Mutating a nanobody against a DUF1858 protein

The target was a DUF1858 domain-containing protein from the Terrabacteria group, possibly just one domain of it.

Target sequence: MIEIDADATIYQIVKDYPVIKEIMVELGFKDILKPGLLQSVGRIMSINKGCSMKNIPIIEAQNVFKANGFYLRIQD

Starting nanobody, numbered sequentially along the chain: QVQLVESGGGLVQAGGSLRLSCAASGRTSGISFGGWFRQAPGKERESVAAIRLYDGLTHYADSVKGRFTISRDNSKNTVYLQMNSLKPEDTAVYYCAALALERSGYSEFRLYWGQGTQVTVSS

Predicted starting complex, target first:
């Protein structure tokens, strides 16, 4: 299972693993993934921060990542 | 649901300055990010700057770092772009962008655009 840091930027994790775009769409991050926004907003957003803004428990995002072969690492 | 109106564009000589404003109206409570994009004739629209509205964290394209400053006034629902040391290659239509969260049972970030304002930098 591939490990992803919940505090890494969306830009970096999508660059490292492009398939994560599909997971991000499922989690409601679709428009952030558009060209230009990924290179800008994506550098100042993370899964952890995005879930906090959306009022979604980070565990729900972790379960979606896990279903797709990724472990979303949550720091204390 | 969100309308964005840019202002402040115009003609300026190289080395000059302009300040662009982007006023948001409508359902503004969910706006999370503001940004500026630009499109020169025959080129694709490119990101210039972005700002996270709740704490002011910014990102700039390399081509404008040190010359352009994005800022916000949350009480006025307005985002600004201060453009200094302008060059002819900065000539473009500048578009304001906003990324907003929908609260009506949908947890989607949604992108909104302004109509654009022309900036022309003469040599």
């Amino acid at each position: 299972m591939i490990e992803i840091d919940a505090d890494a930027t969306i830009y970096q994790i999508v660059k490292d693993y492009p398939v994560i775009k599909e997971i991000m769409v499922e989690l409601g991050f679709k428009d952030i993934l558009k060209p230009g926004l990924l290179q800008s907003v994506g550098r100042i957003m993370s899964i952890n921060k995005g879930c906090s803004m959306k009022n979604i428990p980070i565990i729900e995002a972790q379960n979606v990542f896990k279903a797709n072969g990724f472990y979303l690492r949550i720091q204390d | 649901q969100v309308q964005l109106v840019e202002s402040g564009g115009g003609l300026v000589q190289a080395g000059g300055s302009l300040r662009l404003s982007c006023a948001a109206s409508g359902r503004t409570s969910g706006i999370s990010f503001g940004g500026w994009f630009r499109q020169a004739p025959g080129k694709e629209r490119e990101s210039v700057a972005a700002i996270r509205l709740y704490d002011g964290l910014t990102h700039y394209a390399d081509s404008v770092k040190g010359r352009f400053t994005i800022s916000r006034d949350n009480s006025k629902n307005t985002v600004y772009l201060q453009m200094n040391s302008l060059k002819p290659e900065d000539t473009a239509v500048y578009y304001c962008a906003a990324l907003a969260l929908e609260r009506s049972g949908y947890s989607e970030f949604r992108l909104y655009w302004g109509q654009g304002t022309q900036v022309t930098v003469s040599s």

All structures and effects here were predicted by computation, and none was measured by experiment.

Design 1. We begin with isoleucine in place of Ser107 and lysine in place of Arg110, both in CDR3. The serine's backbone had hydrogen-bonded to target Lys54, while the arginine only grazed target Asp31. This variant was expected to surpass the starting nanobody in binding, and became the template. Ile107 kept the bond and also leaned against Lys54, whereas Lys110 remained peripheral. Covering the target lysine's hydrocarbon stem may have helped.

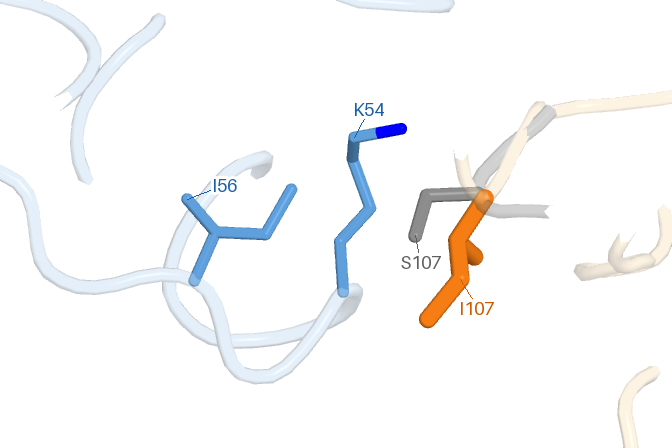
Isoleucine in place of Ser107 near target Lys54 and Ile56, with the old side chain gray, the new one orange and the target's residues blue. These views use one predicted model apiece and draw its polar contacts as dashes; the text counts only contacts that most of the models share.

Design 2. Next came valine in place of Phe33, in CDR1, and proline in place of Tyr106, in CDR3. The phenylalanine had rested on the target's Val41, Ile44, Met45 and Met53, and the tyrosine on its Leu27 and Ile56. Predicted binding was far worse than the template's. No reliable bound arrangement emerged, so we can only suspect that losing two rings removed too much hydrophobic surface.

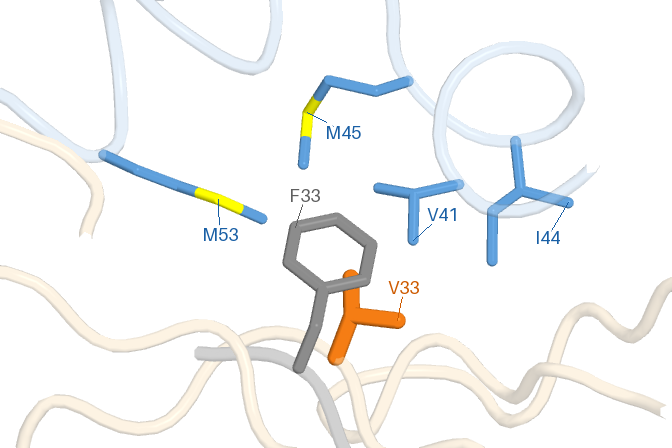
Valine in place of Phe33, with target Val41, Ile44, Met45 and Met53.

Design 3. In CDR3, histidine went in place of Leu99 and serine in place of Phe109. The leucine had touched target Leu37 and Val41. The phenylalanine had sat among target Phe29, Ile32, Met45, Gly50, Met53 and Lys54, its backbone bonded to that of Gly28. The computed effect on binding was strongly unfavorable. Again the complex could not be modelled with confidence; polar side chains probably suited these greasy sites poorly.

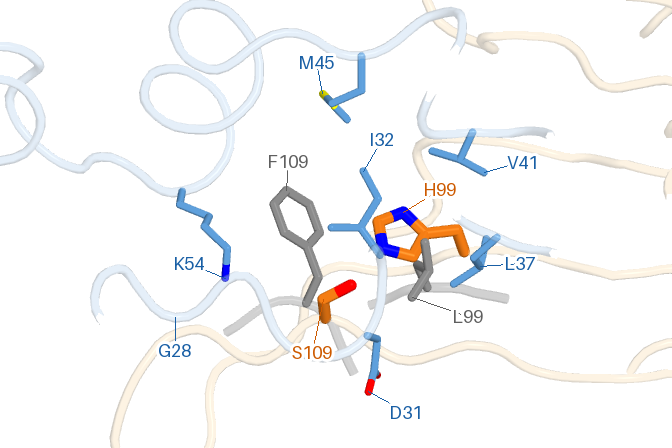
Serine in place of Phe109 and histidine in place of Leu99, with target residues including Gly28, Ile32, Leu37, Val41 and Met45.

Design 4. Here we had arginine in place of Tyr106, which lay against target Leu27 and Ile56, and glutamine in place of Glu108, which lay against target Gly28. Modelled binding was improved, making this the new template. Arg106 still reached Leu27 and added a salt bridge to target Glu60, while Gln108 stayed on Gly28. The charge pair was a plausible contributor, though the two mutations could not be separated.

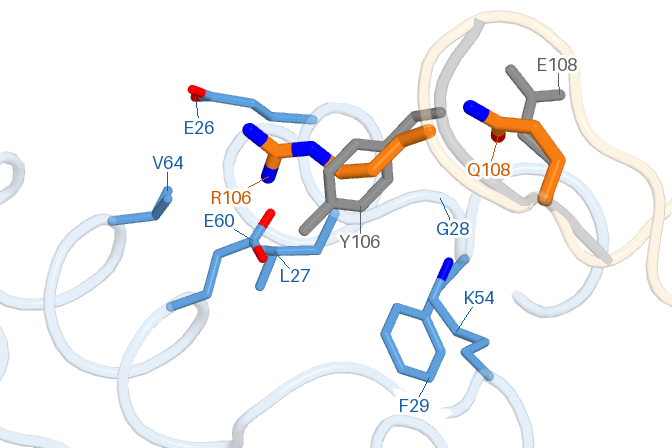
Arginine in place of Tyr106 and glutamine in place of Glu108, with target residues including Leu27, Gly28 and Glu60.

Design 5. This one carried aspartate in place of Tyr54, in CDR2, and glutamate back in place of Gln108. The tyrosine had hydrogen-bonded to target Lys49 and touched both it and Met53; the glutamine had touched target Gly28. The variant was expected to bind better than the template, and replaced it. Asp54 formed a salt bridge with Lys49, perhaps offsetting that lysine's closeness to the binder's positive Arg52. Glu108 remained on Gly28. The binder's Arg106 left Leu27 and Glu60, so its salt bridge was apparently dispensable.

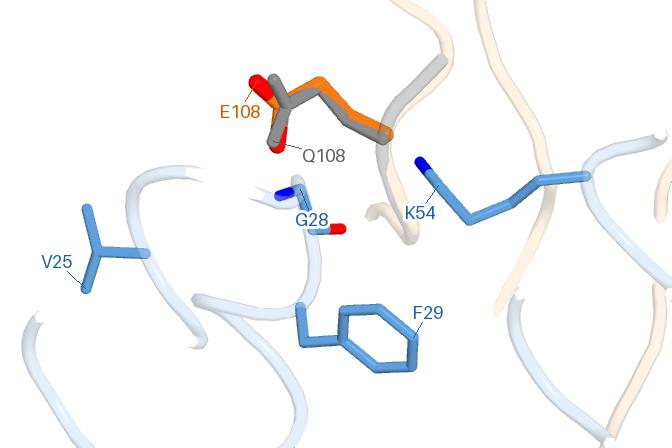
Glutamate in place of Gln108, with target Val25, Gly28, Phe29 and Lys54.

Design 6. Then came tryptophan in place of Asp54, the partner of target Lys49, and histidine in place of Arg106, which by now hydrogen-bonded to the target backbone at Val25 and Glu26. Against the template, the predicted interaction was much weaker. Trp54 lay on Lys49 and Met53 but could not pair charges, and His106 found no lasting contact. Losing both polar links probably outweighed the added bulk and a new salt bridge from binder Glu108 to target Lys54.

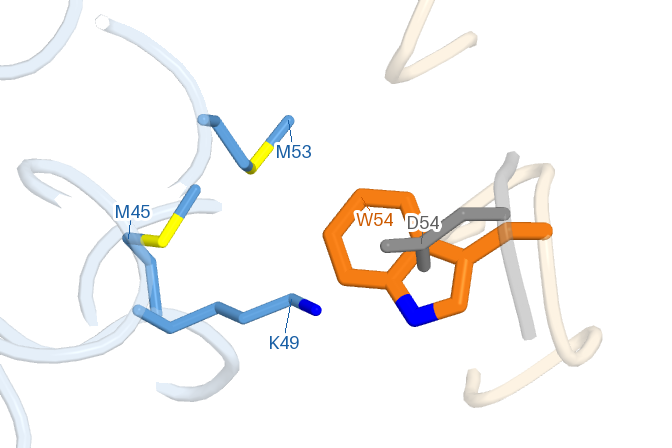
Tryptophan in place of Asp54, with target Met45, Lys49 and Met53.

Design 7. Leucine went in place of Arg52, in CDR2, and tyrosine in place of Leu101, in CDR3. The arginine had hydrogen-bonded to the backbone of target Ile44 and lain along Lys49 and Met53; the leucine had touched target Met53 and Lys54. The modelled effect on binding was very unfavorable. Leu52 made hydrophobic contacts but no hydrogen bond, Tyr101 kept only Lys54, and binder Phe33 lost most of its partners. Relieving the like-charge clash with Lys49 seemingly did not repay this disruption.

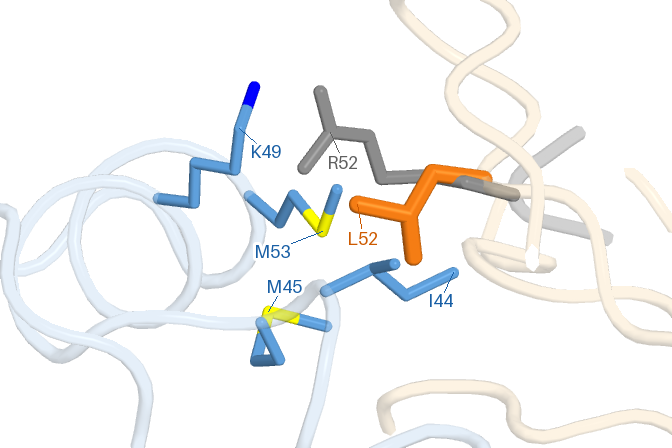
Leucine in place of Arg52, with target Ile44, Met45, Lys49 and Met53.

Design 8. Now consider leucine in place of Ile107, which touched target Lys54, and isoleucine in place of Phe109, which filled the hydrophobic pocket around target Met45. Predicted binding was severely impaired. Both backbone hydrogen bonds survived, but Leu107 no longer rested on Lys54, and Ile109 lost target Ile32, Met45, Gly50 and Met53. A short, branched side chain probably could not reach as far as the ring.

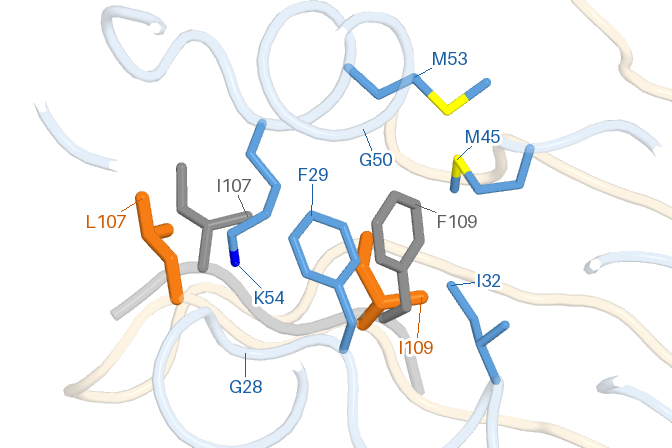
Isoleucine in place of Phe109 and leucine in place of Ile107, with target residues including Phe29, Ile32, Met45, Met53 and Lys54.

Design 9. This variant had glutamate in place of Asp54, which paired with target Lys49, and isoleucine in place of Glu108, which touched target Gly28. It was expected to roughly equal the template in binding, and the template was kept. Both contacts persisted. That suggested either acid could serve at position 54, and that position 108 did not need a charge.

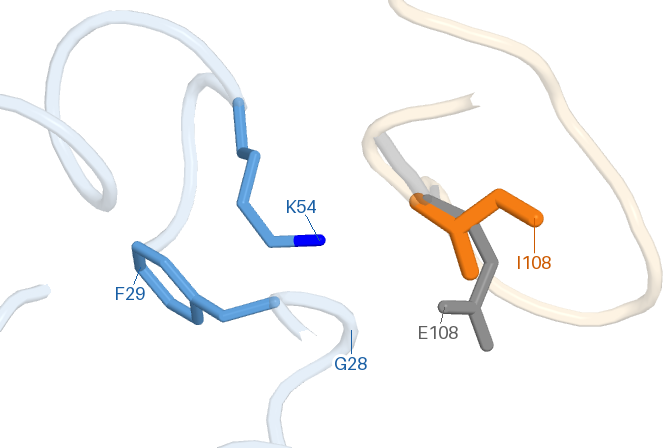
Isoleucine in place of Glu108, with target Gly28, Phe29 and Lys54.

Design 10. Next were tyrosine in place of Phe109, the pocket residue, and arginine back in place of Lys110, at the fringe near target Asp31. The computed interaction was far poorer than the template's. Tyr109 kept most contacts and hydrogen-bonded to the backbone of target Gly50, but lost Met53, as did binder Arg52. Arg110 still only brushed Asp31. Burying a hydroxyl may have been costly, though the contacts hardly explained so large a drop.

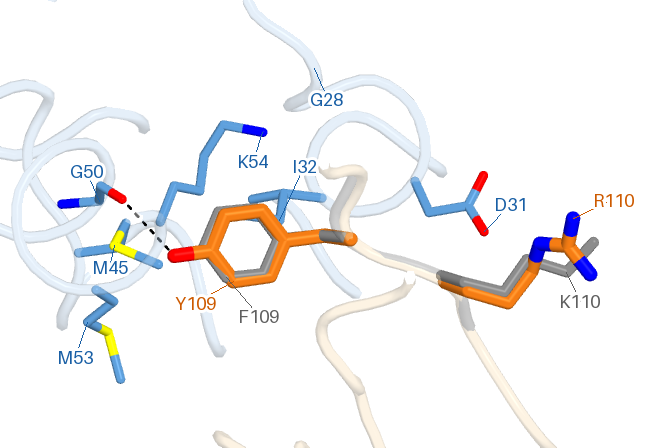
Tyrosine in place of Phe109 and arginine in place of Lys110, with target residues including Asp31, Met45, Gly50 and Met53.

Design 11. Arginine went in place of Leu99, which touched target Val41, and leucine in place of Phe109, which reached from target Phe29 to Met53. The predicted effect on binding was strongly unfavorable. The modelling gave no trustworthy placement on the target. A charge beside a nonpolar valine, an underfilled pocket, or both could have been responsible.

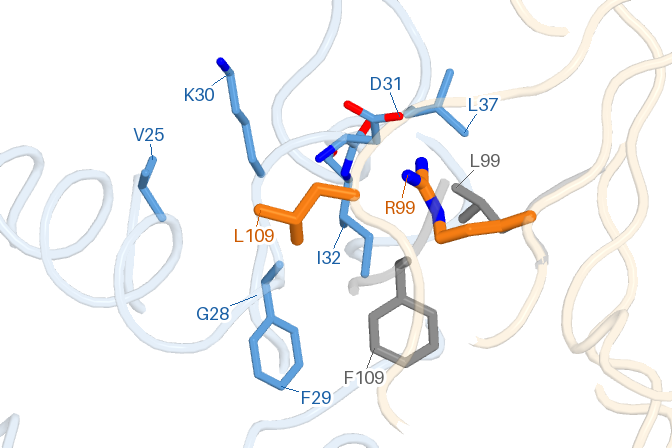
Leucine in place of Phe109 and arginine in place of Leu99, laid onto the template's pose, with target residues including Phe29, Ile32 and Leu37.

Design 12. In CDR1, alanine went in place of both Ser32, which touched target Met53, and Phe33, which covered the patch from target Val41 to Met53. Modelled binding was greatly impaired. Ala32 kept its contact, but Ala33 scarcely reached Val41, and binder Phe109 lost target Met45. The missing ring probably left a gap that loosened neighbouring contacts too.

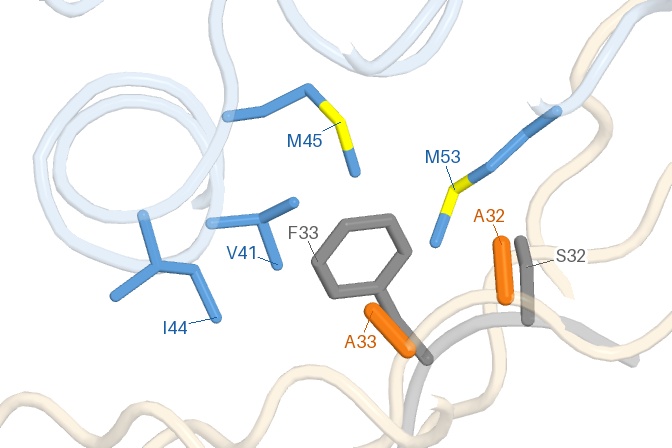
Alanine in place of Phe33 and Ser32, with target Val41, Ile44, Met45 and Met53.

Design 13. Here valine stood in place of Ser32, a neighbour of target Met53, and lysine in place of Arg52, which bonded to target Ile44's backbone. The variant was expected to fall far short of the template in binding. Val32 held on to Met53, but Lys52 only skimmed Ile44 and Met53, and binder Asp54 lost its salt bridge. Positive charge alone seemed insufficient; arginine's longer reach and flat, hydrogen-bonding tip may have mattered.

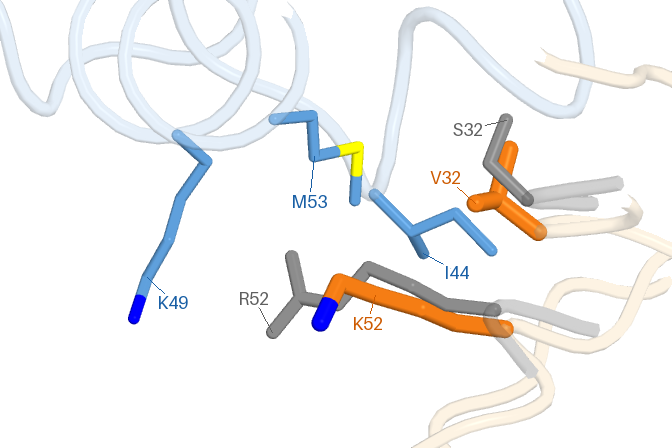
Lysine in place of Arg52 and valine in place of Ser32, with target Ile44, Lys49 and Met53.

Design 14. This design combined alanine in place of Phe33, on the patch around target Val41, with proline in place of Arg106, which bonded to target Val25 and Glu26. Predicted binding was much worse than the template's. Ala33 again hardly met the target, binder Phe109 again lost Met45, and Pro106 had no stable partner. The repeated pattern pointed to the missing ring, although the lost hydrogen bonds may have contributed.

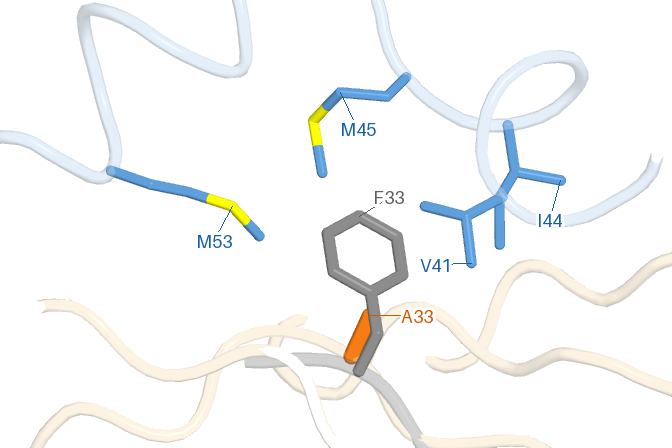
Alanine in place of Phe33, with target Val41, Ile44, Met45 and Met53.

Design 15. Proline went in place of Ile107, which touched target Lys54, and valine in place of Leu111, which touched target Asp31 and Leu37. The computed effect on binding was about neutral, and the template stayed. Both newcomers kept those contacts and the backbone hydrogen bonds to Lys54 and Asp31, while binder Arg103 gained bonds to the target backbone. Main-chain bonding may explain why these positions accepted different side chains.

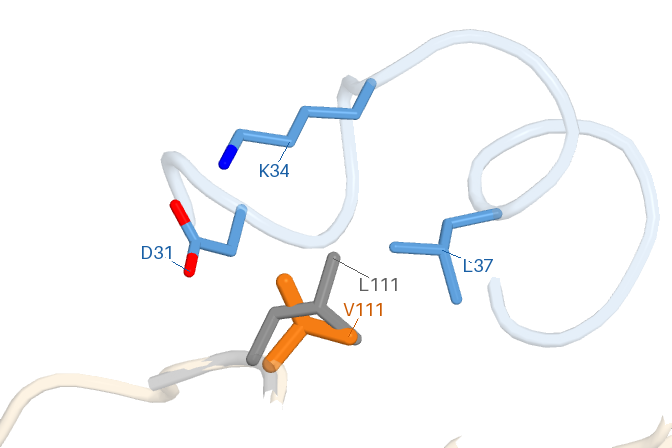
Valine in place of Leu111, with target Asp31, Lys34 and Leu37.

Design 16. We then had isoleucine in place of Ala50, a CDR2 residue touching target Ser40, and methionine in place of Phe109, in the pocket. Predicted binding was sharply impaired. Ile50 added a contact with target Val41. Met109 reached target Ile32, Met45 and Met53 but missed Phe29, Gly50 and Lys54. A flexible chain may have matched the ring's length without its breadth, though crowding by Ile50 could not be excluded.

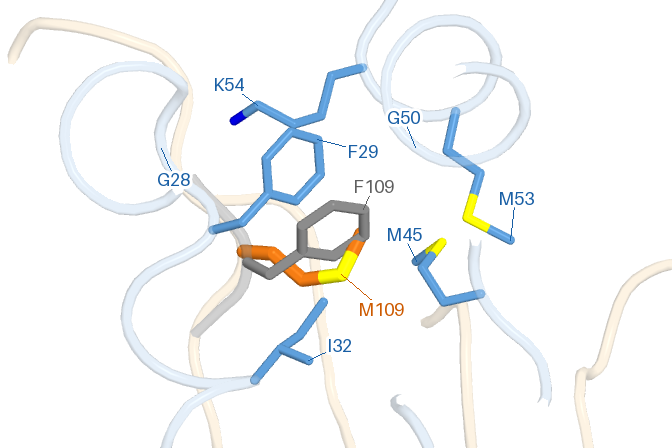
Methionine in place of Phe109, with target residues including Phe29, Ile32, Met45, Gly50, Met53 and Lys54.

Design 17. Valine went in place of Arg52, the partner of target Ile44's backbone, and leucine in place of Phe109, the pocket's occupant. This variant was expected to bind far less well than the template. Val52 touched target Ile44 and Lys49 without the hydrogen bond. Leu109 kept its backbone bond but lay only against target Phe29 and Lys54, much as isoleucine had. Either loss could have accounted for the result.

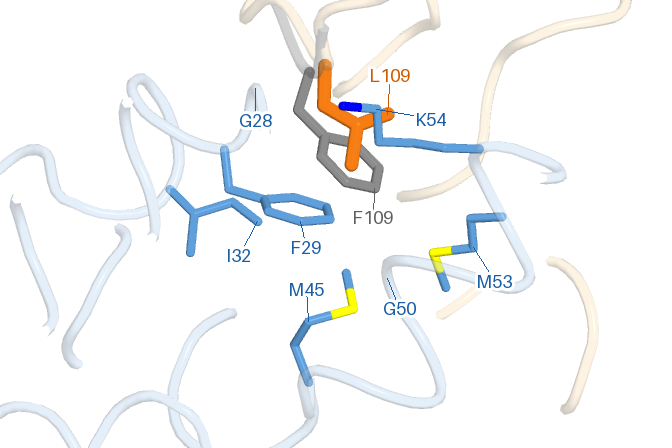
Leucine in place of Phe109, with target residues including Phe29, Ile32, Met45, Met53 and Lys54.

The best overall was design 5, carrying Asp54, Arg106, Ile107 and Lys110. Its interface was modelled confidently, and it was predicted to bind far better than the starting nanobody.

Final sequence: QVQLVESGGGLVQAGGSLRLSCAASGRTSGISFGGWFRQAPGKERESVAAIRLDDGLTHYADSVKGRFTISRDNSKNTVYLQMNSLKPEDTAVYYCAALALERSGRIEFKLYWGQGTQVTVSS

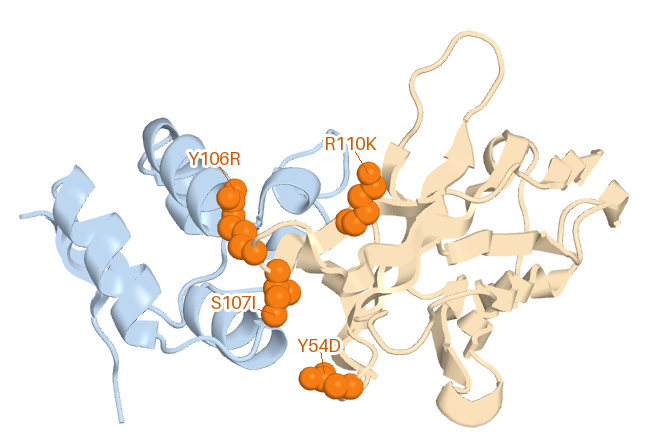
The whole final complex, with the target pale blue, the binder pale orange and side chains that differ from the start as orange spheres.

So what did this target want? Since mutations came in pairs, each preference is an inference. The predictions favored a hydrophobic core of binder Phe33 and Phe109, both meeting target Met45 and Met53, with Leu99 and Leu101 alongside. They favored arginine at binder position 52, bonded to target Ile44's backbone, and an acid at 54 facing target Lys49. In CDR3 they favored Arg106 reaching target Val25 and Glu26, and backbone bonds from positions 107, 109 and 111 to target Lys54, Gly28 and Asp31.

There was room for variety at the edges: isoleucine or proline at 107, glutamate, glutamine or isoleucine at 108, and leucine or valine at 111. The predictions argued against shrinking either phenylalanine, adding a hydroxyl at 109, putting polar residues at 99, or replacing Arg52, even with lysine.